The target was a bacterial luciferase domain-containing protein. Its binding site was a patch of aromatic and aliphatic side chains on several strands and their neighbouring loops, bordered by arginines and a glutamate.

Target sequence: MRSLGHGRKLRRSLARGGTGPARALNTTLGGWDGVRITPMFGRWGYFVGERLFACFPLRDKDRDLWIRLGADDQARALRESGVRPHRRFGRQGWIELLVETEADVPGALRWLRRAWRLAAHDATPEASS

Starting 72-residue minibinder: MKKITIEEAIELVKRRNEKNPDTSNLYFVVEVKDGEYYVSLYDGDEFAAGKSTPDKEEFIEAVRFMYSLAFN

This is the structural model for those sequences.
């Protein structure tokens, strides 16, 4: 039993959570170095260390993926069709895009990788502490 | 990695409020009262997100989530 020492709370479950596109995102991002996945505020939160770099709704009815980018990357992402600045957090580097099905996940991975790299530079990963 | 304490989480959001640039209307409100921990994020007069909980761990996680949204 690999994780008995830290409890069995749902907030630590990776592959059990999500359906359709959320499950695909969780599976893919969960395989990236240092990524921790935690549900809160009705969304799957994707963290490196203590920095949230993306989040995606828990429920299938909402499909807006939020991604945090540096200013240059955000500007480039916003040139793509379907990519919009976050209504509230856009000035903090956040973009929105729809991931309506599993087939949309590969298209989002470019920006998710940029966000992950940014968060990794800003974070203190547990292994390096 | 050791997680931050309640006091450190409260200080984190207060320092963000103090260093808020003139061009940002985002700010945090935090309160500890009667065994409850409360954190809210406002955008001017508009409520953006918030959590009220007696659970210290849940409060700290909420602060981390909200801080990451509001601070680049």
């Amino acid at each position: 039993m690999r994780s008995l020492g830290h409890g069995r709370k749902l907030r630590r479950s990776l592959a059990r959570g999500g359906t359709g596109p959320a499950r695909a995102l969780n599976t893919t991002l969960g395989g990236w170095d240092g990524v921790r996945i935690t549900p809160m505020f009705g969304r799957w939160g994707y963290f490196v260390g203590e920095r949230l770099f993306a989040c995606f709704p828990l429920r299938d009815k909402d499909r807006d993926l939020w991604i945090r980018l540096g200013a240059d990357d955000q500007a480039r992402a916003l040139r793509e069709s379907g990519v919009r600045p976050h209504r509230r957090f856009g000035r903090q580097g956040w973009i929105e895009l729809l991931v309506e099905t599993e087939a949309d996940v590969p298209g989002a991975l470019r920006w998710l990788r940029r966000a992950w790299r940014l968060a990794a530079h800003d974070a203190t990963p547990e292994a390096s502490s | 990695m050791k997680k931050i304490t309640i006091e450190e989480a409260i200080e984190l959001v207060k320092r963000r409020n103090e260093k808020n640039p003139d061009t940002s209307n985002l700010y945090f409100v935090v309160e500890v009262k009667d065994g409850e921990y409360y954190v809210s994020l406002y955008d001017g007069d508009e409520f953006a997100a918030g959590k009220s909980t007696p659970d210290k761990e849940e409060f700290i996680e909420a602060v981390r989530f909200m801080y990451s949204l509001a601070f680049n």

All structures and binding outcomes described here came from computation, and none was measured.

The binder's second helix lay across the patch, with F65 against target M40, F41, F47, L52 and C55, and L69 against target L52, W66, F89 and W94. From the binder's sheet, L26 and L41 met target F89, while D43 and E46 formed salt bridges with target R88. Each design carried changes to the best binder so far, called the parent.

D43E+E46L scored far below the parent. The longer acid at position 43, on the second strand, still paired with target R88, but leucine at 46, on the third, gave up its salt bridge and found no lasting partner. The arginine probably favored having both carboxylates nearby, although the extra length at 43 may also have mattered.

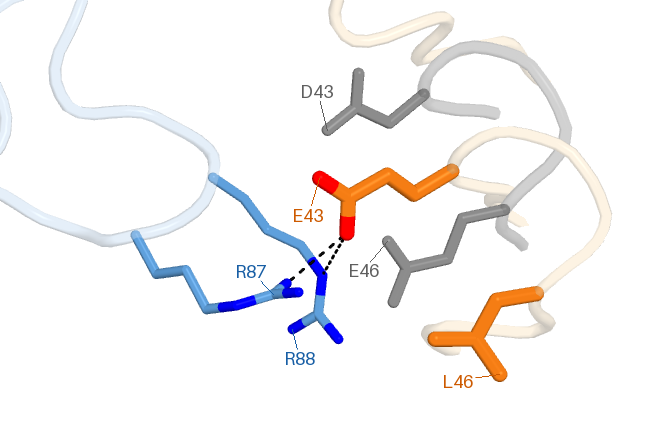
D43E+E46L beside target R87 and R88, with old side chains in gray, new ones in orange and target residues in blue. Here and below, any dashes link polar atoms that lie close in one sampled model; a bond that most other predictions lack is treated as absent in the text.

E61D+F71W scored about level with the parent and was not kept. The shorter acid on the helix still touched target M40 but no longer reached target R36. In the binder's tail, tryptophan rested against target R51 in place of a backbone hydrogen bond, and N72 lost its hydrogen bond to target R68. Either these polar links were worth little, or the tryptophan made up for them.

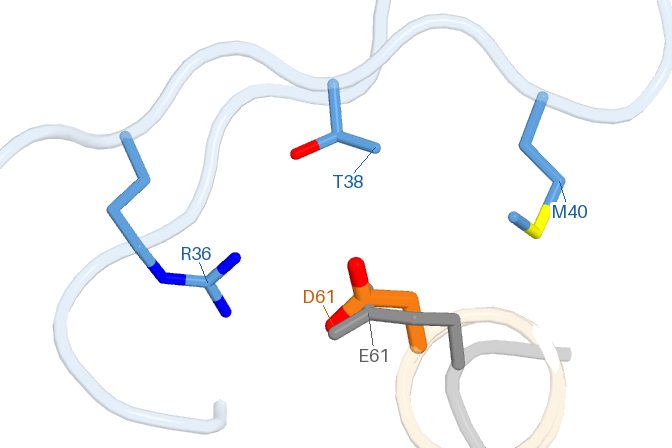
E61D with target R36, T38 and M40.

A48Y+S68Y was far inferior by the score. Binder S68 had hydrogen-bonded to the backbone of target L52; tyrosine lost that bond and spread over target F47, E50 and L52. Binder Y48 reached target F89 as well as R88, but the pose shifted and binder E46 lost its salt bridge. Two large rings replacing small side chains seem to have been more than the original fit could accommodate.

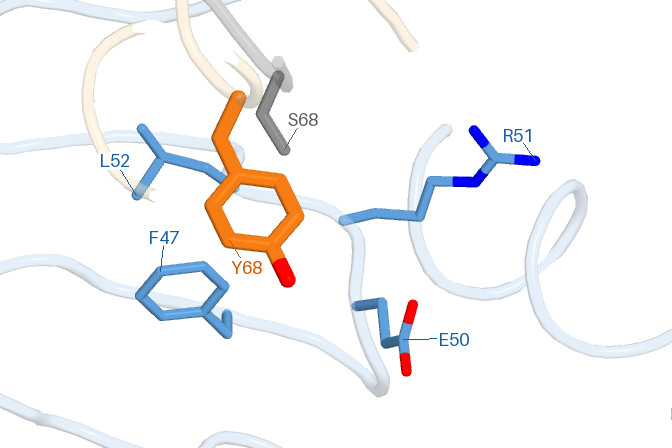
S68Y among target F47, E50, R51 and L52.

L26D+A70L also came in far below the parent. On the first strand, aspartate traded a hydrophobic contact with target F89 for a salt bridge to target R88, while binder E46 lost its own bridge to that arginine. Binder L70 reached target F89 and binder K51 gained target M40. The new acid may simply have displaced an existing partner at the price of a useful leucine, though neither change was tested alone.

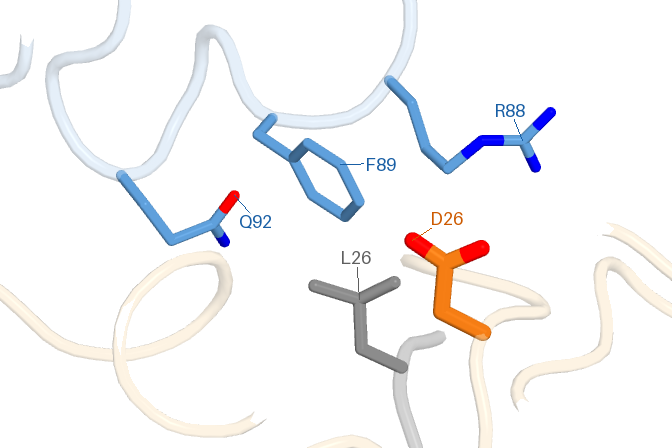
L26D near target R88, F89 and Q92.

With L41I+E61D, the design scored far below the parent. Isoleucine on the second strand lost hold of target F89, and binder D43, E46 and A48 all lost their contacts with target R88, although binder L26 gained target Q92. Binder D61 again lacked the bridge to target R36. Since E61D had been tolerated earlier, the likelier cause was isoleucine, whose branch near the backbone may have altered how the sheet met the target loop.

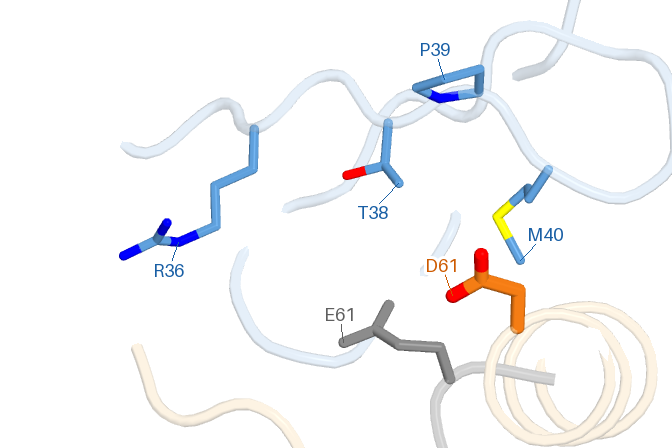
E61D alongside target R36, T38, P39 and M40.

F65M+F71W proved far inferior by the score. The binder could not be placed reliably, so there were no new contacts to interpret. F71W had already appeared in a level design, which pointed toward the loss of the binder's F65 ring from the hydrophobic patch.

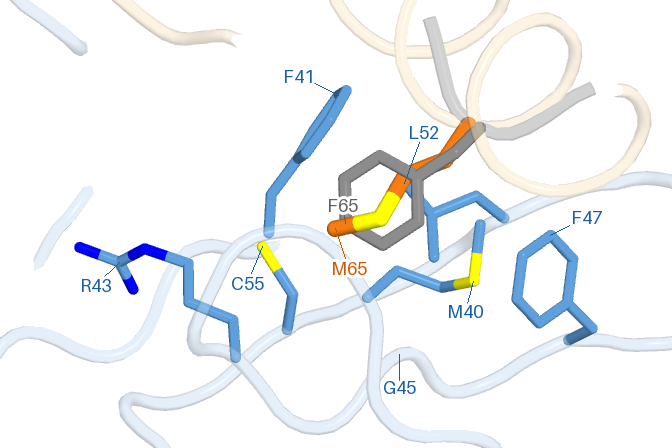
F65M with target M40, F41, F47, L52 and C55.

L41Q+R64N scored far below the parent as well. It put a polar amide where leucine had met target F89 and removed the helix arginine that had paired with target E50. The modelled placement was again too uncertain for contacts to say which mattered.

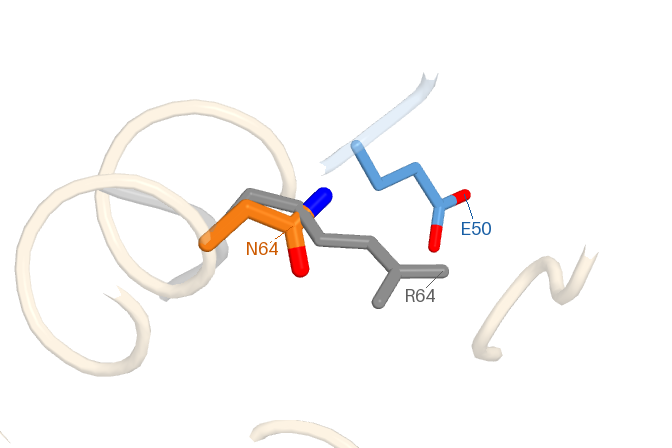
R64N and target E50.

R64M+N72Q was superior by the score and became the parent. Methionine gave up the salt bridge to target E50 but still lay against that residue, which binder I4 now touched too. At the C terminus, glutamine rested on target Q92, whereas asparagine had hydrogen-bonded to target R68. Close packing may have suited these edges better than exposed polar links, which compete with water, but the gain belonged to the pair of changes.

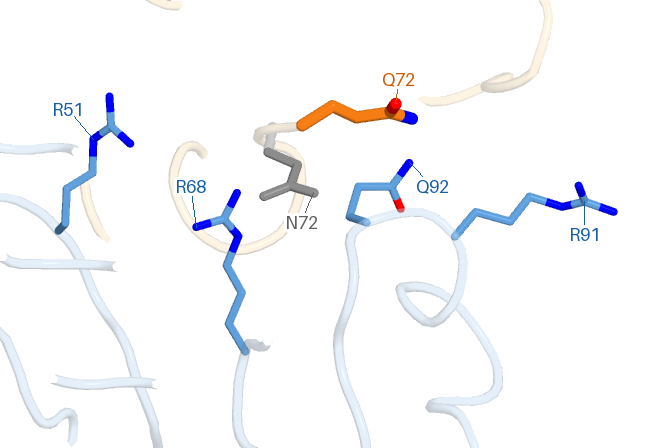
N72Q among target R51, R68, R91 and Q92.

Against this new parent, L26R+A70L was far inferior by the score. Arginine left target F89 and hydrogen-bonded to target Q92 and the backbone of R88, while binder L70 again reached target F89. Either charge at position 26 had now accompanied a large drop, suggesting a need for a hydrophobic residue there. Both designs also carried A70L, however, so that leucine could equally have been responsible.

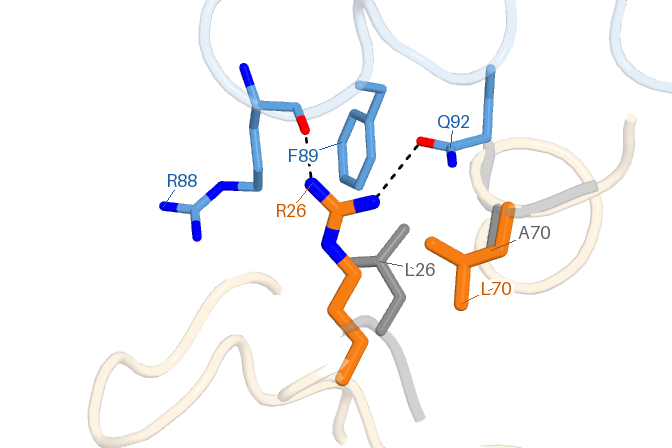
L26R+A70L beside target R88, F89 and Q92.

T23S+A48G fell far below the parent in score. Binder loop position 23 only grazed target R91 with either side chain, while glycine at 48 lost most of alanine's contact with target R88. Binder Q72 also moved from target Q92 to R68. The glycine was the more plausible cause, since it both removed a contacting methyl group and tends to destabilize a strand.

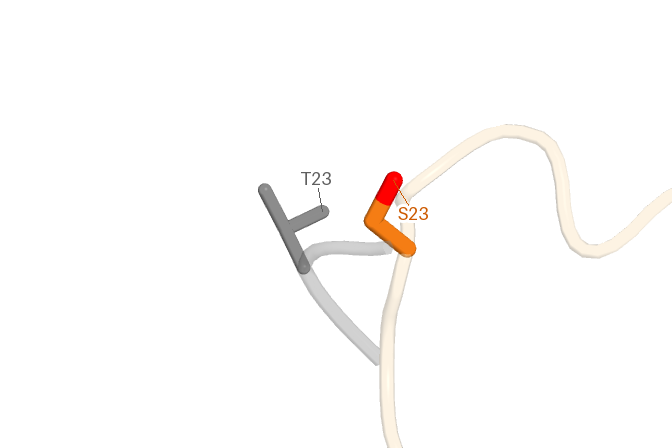
T23S, with the old binder laid onto the new pose and no target residue near enough to draw.

M66L+A70V scored above the parent, and both changes were carried forward. Leucine kept methionine's contact with target F41 using a less flexible side chain. Valine reached target F89, whereas alanine had only brushed target Q92. This plausibly extended the hydrophobic face of the helix. Leucine at 70 had reached the same ring in two much poorer designs, so valine's smaller size, the retained binder L26 or the change at 66 may have made the difference.

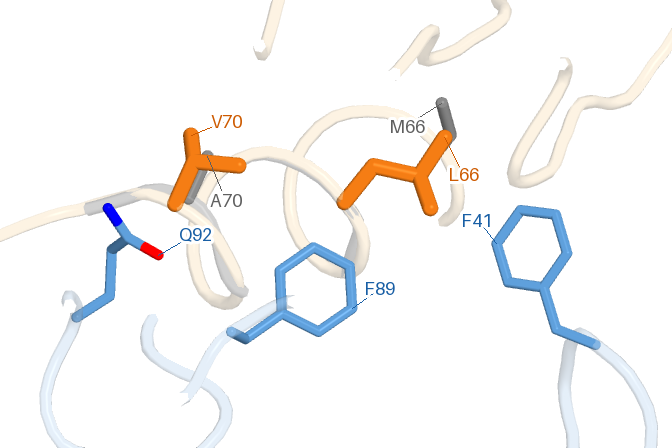
M66L+A70V with target F41, F89 and Q92.

L41V+S52A was inferior by the score to the updated parent. The shorter valine no longer held target F89, and binder V70 lost that ring too; binder position 52 had no stable contact before or after. New backbone hydrogen bonds, from binder T23 to target R91 and binder S68 to target W94, evidently did not compensate. As with isoleucine, a β-branched residue at 41 seemed unable to reproduce leucine's reach.

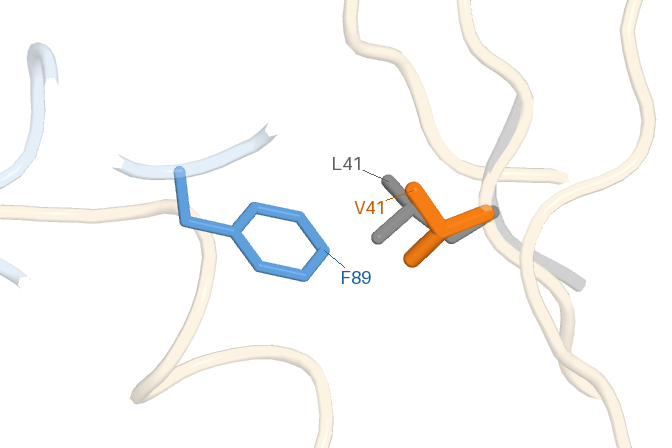
L41V next to target F89.

K3R+F65L scored far below the parent. Binder position 3 remained at the fringe of target E50. Leucine at 65 still met target M40, F41, F47 and L52 but fell short of C55, suggesting that it filled the pocket less completely than phenylalanine.

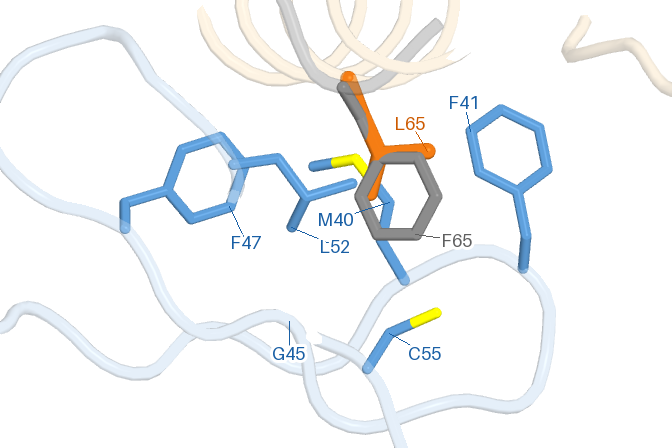
F65L among target M40, F41, F47, L52 and C55.

E58Q+F65M was likewise far inferior by the score. Binder position 58 hardly engaged target M40 in either form, and methionine at 65 touched the same target residues as phenylalanine had. The contacts alone therefore did not explain the drop. A flexible chain may have been a poor substitute for a flat, rigid ring beside target F41 and F47.

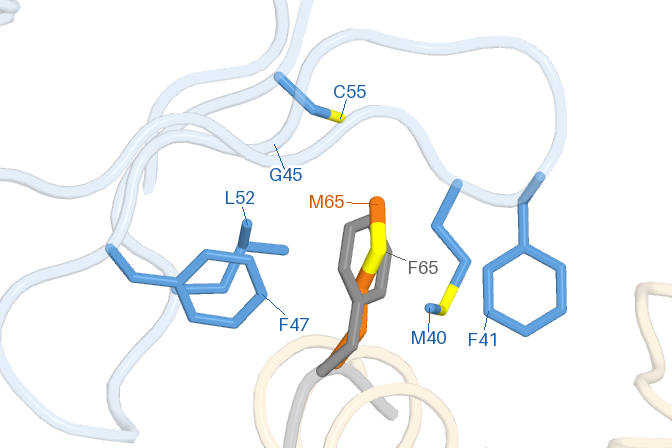
F65M surrounded by target M40, F41, F47, L52 and C55.

M1F+L69A gave a score far below the parent's. The binder's first residue stayed peripheral, skimming target G49 instead of E50 and A123. Alanine at 69 kept the backbone hydrogen bond to target W94 and the contact with F89, but lost leucine's packing against target W66 and W94. Binder D43 also stopped packing against target R88. Uncovering the tryptophans was probably the main cost.

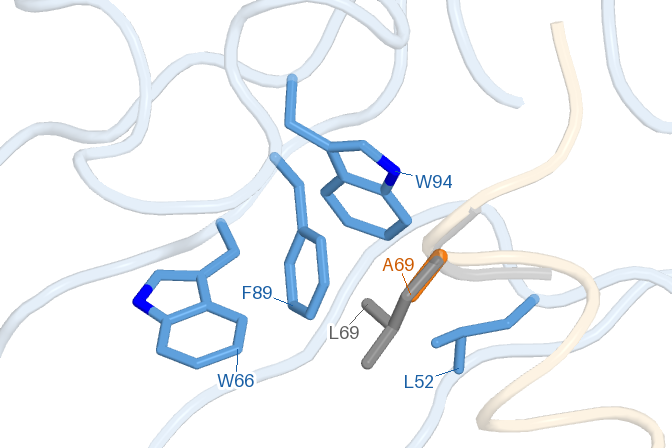
L69A with target L52, W66, F89 and W94.

The A49V+F65H design was far inferior by the score. Valine on the third strand touched target F41 as alanine had. Histidine kept target F41 and L52 but lost M40, F47 and C55. A smaller, more polar ring apparently suited this pocket poorly, although crowding by the valine could not be excluded.

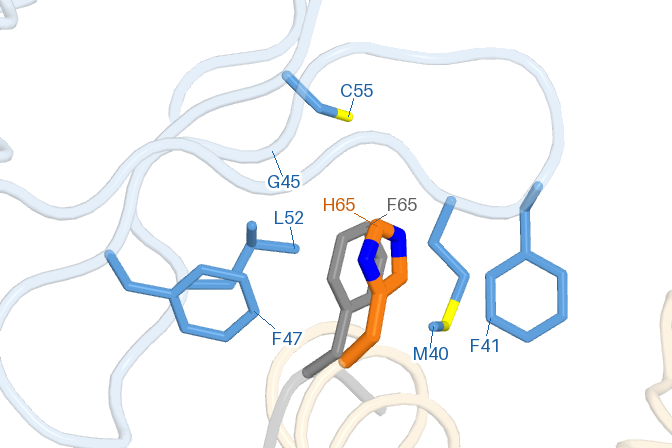
F65H near target M40, F41, F47, L52 and C55.

K2R+M64I scored about the same as the parent, which was retained. Binder position 2 stayed marginal, while isoleucine at 64 kept target E50 and added F47. Binder T23 gained a backbone hydrogen bond to target R91, and binder F71 settled against target R68. The added contacts brought no clear benefit, and position 64 appeared to accept either hydrophobic shape.

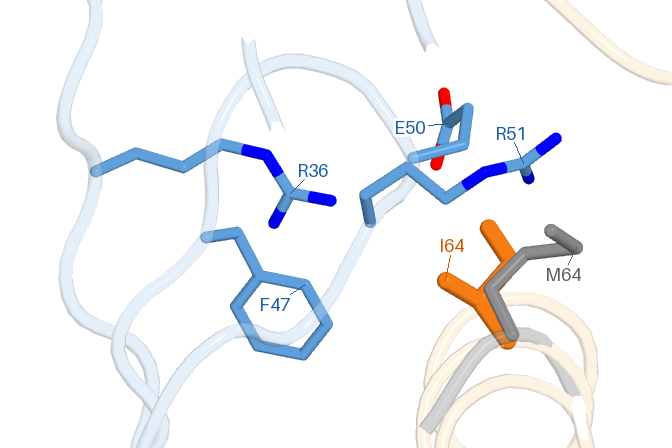
M64I beside target R36, F47, E50 and R51.

M1L+T23L left the score essentially unchanged and was not adopted. Binder L1 lay against target G49, binder L23 lost threonine's faint contact with target R91, and binder E61 slipped off target M40. Both changed positions sat in loops at the rim and seemed to contribute little.

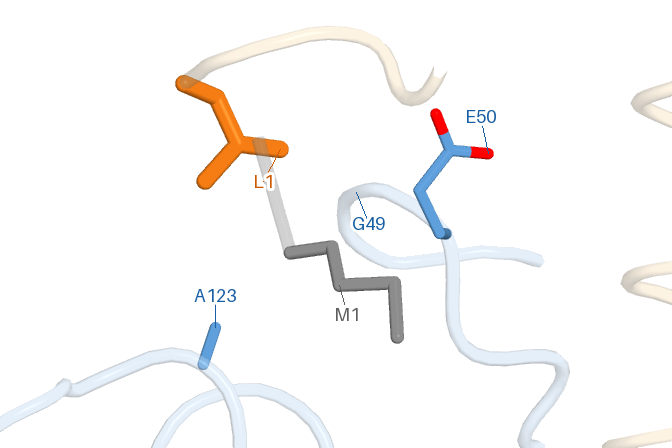
M1L near target G49, E50 and A123, with the old binder laid onto the new pose.

The best design overall carried R64M+M66L+A70V+N72Q. It scored far above the start, and its interface was predicted with confidence.

Final sequence: MKKITIEEAIELVKRRNEKNPDTSNLYFVVEVKDGEYYVSLYDGDEFAAGKSTPDKEEFIEAVMFLYSLVFQ

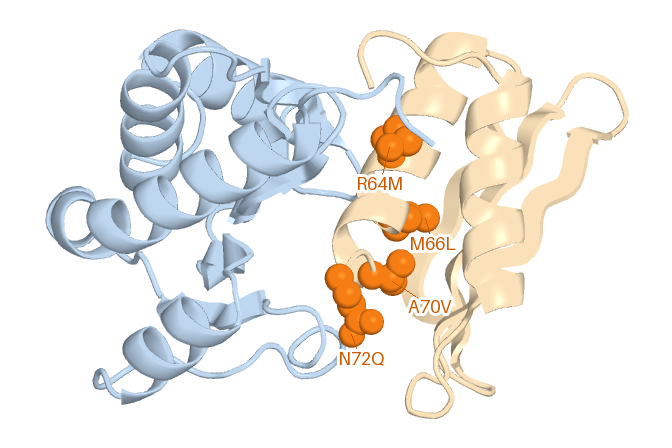
The whole final complex, with the target in pale blue, the binder in pale orange and side chains that differ from the start as orange spheres.

For this target, the predictions favored a hydrophobic helix face built on phenylalanine at binder position 65, in the pocket formed by target M40, F41, F47, L52 and C55, and leucine at 69, against target W66, F89 and W94. Around these they favored binder L66 with V70, and a hydrophobic residue at 64 with Q72, each supported only as a pair. On the binder's sheet, they preferred leucines at 26 and 41 against target F89, with D43, E46 and A48 around target R88. A small serine at binder position 68 supplied a hydrogen bond to the target backbone.

Judging from paired changes, the predictions argued against replacing the ring at binder position 65 with methionine, leucine or histidine, shortening 69, or putting β-branched or polar residues at 41. They also disfavored losing the acid at 46, glycine at 48, tyrosines at 48 and 68 together, and a charge at 26 combined with leucine at 70. The binder's first two residues and loop position 23 appeared to leave the most freedom.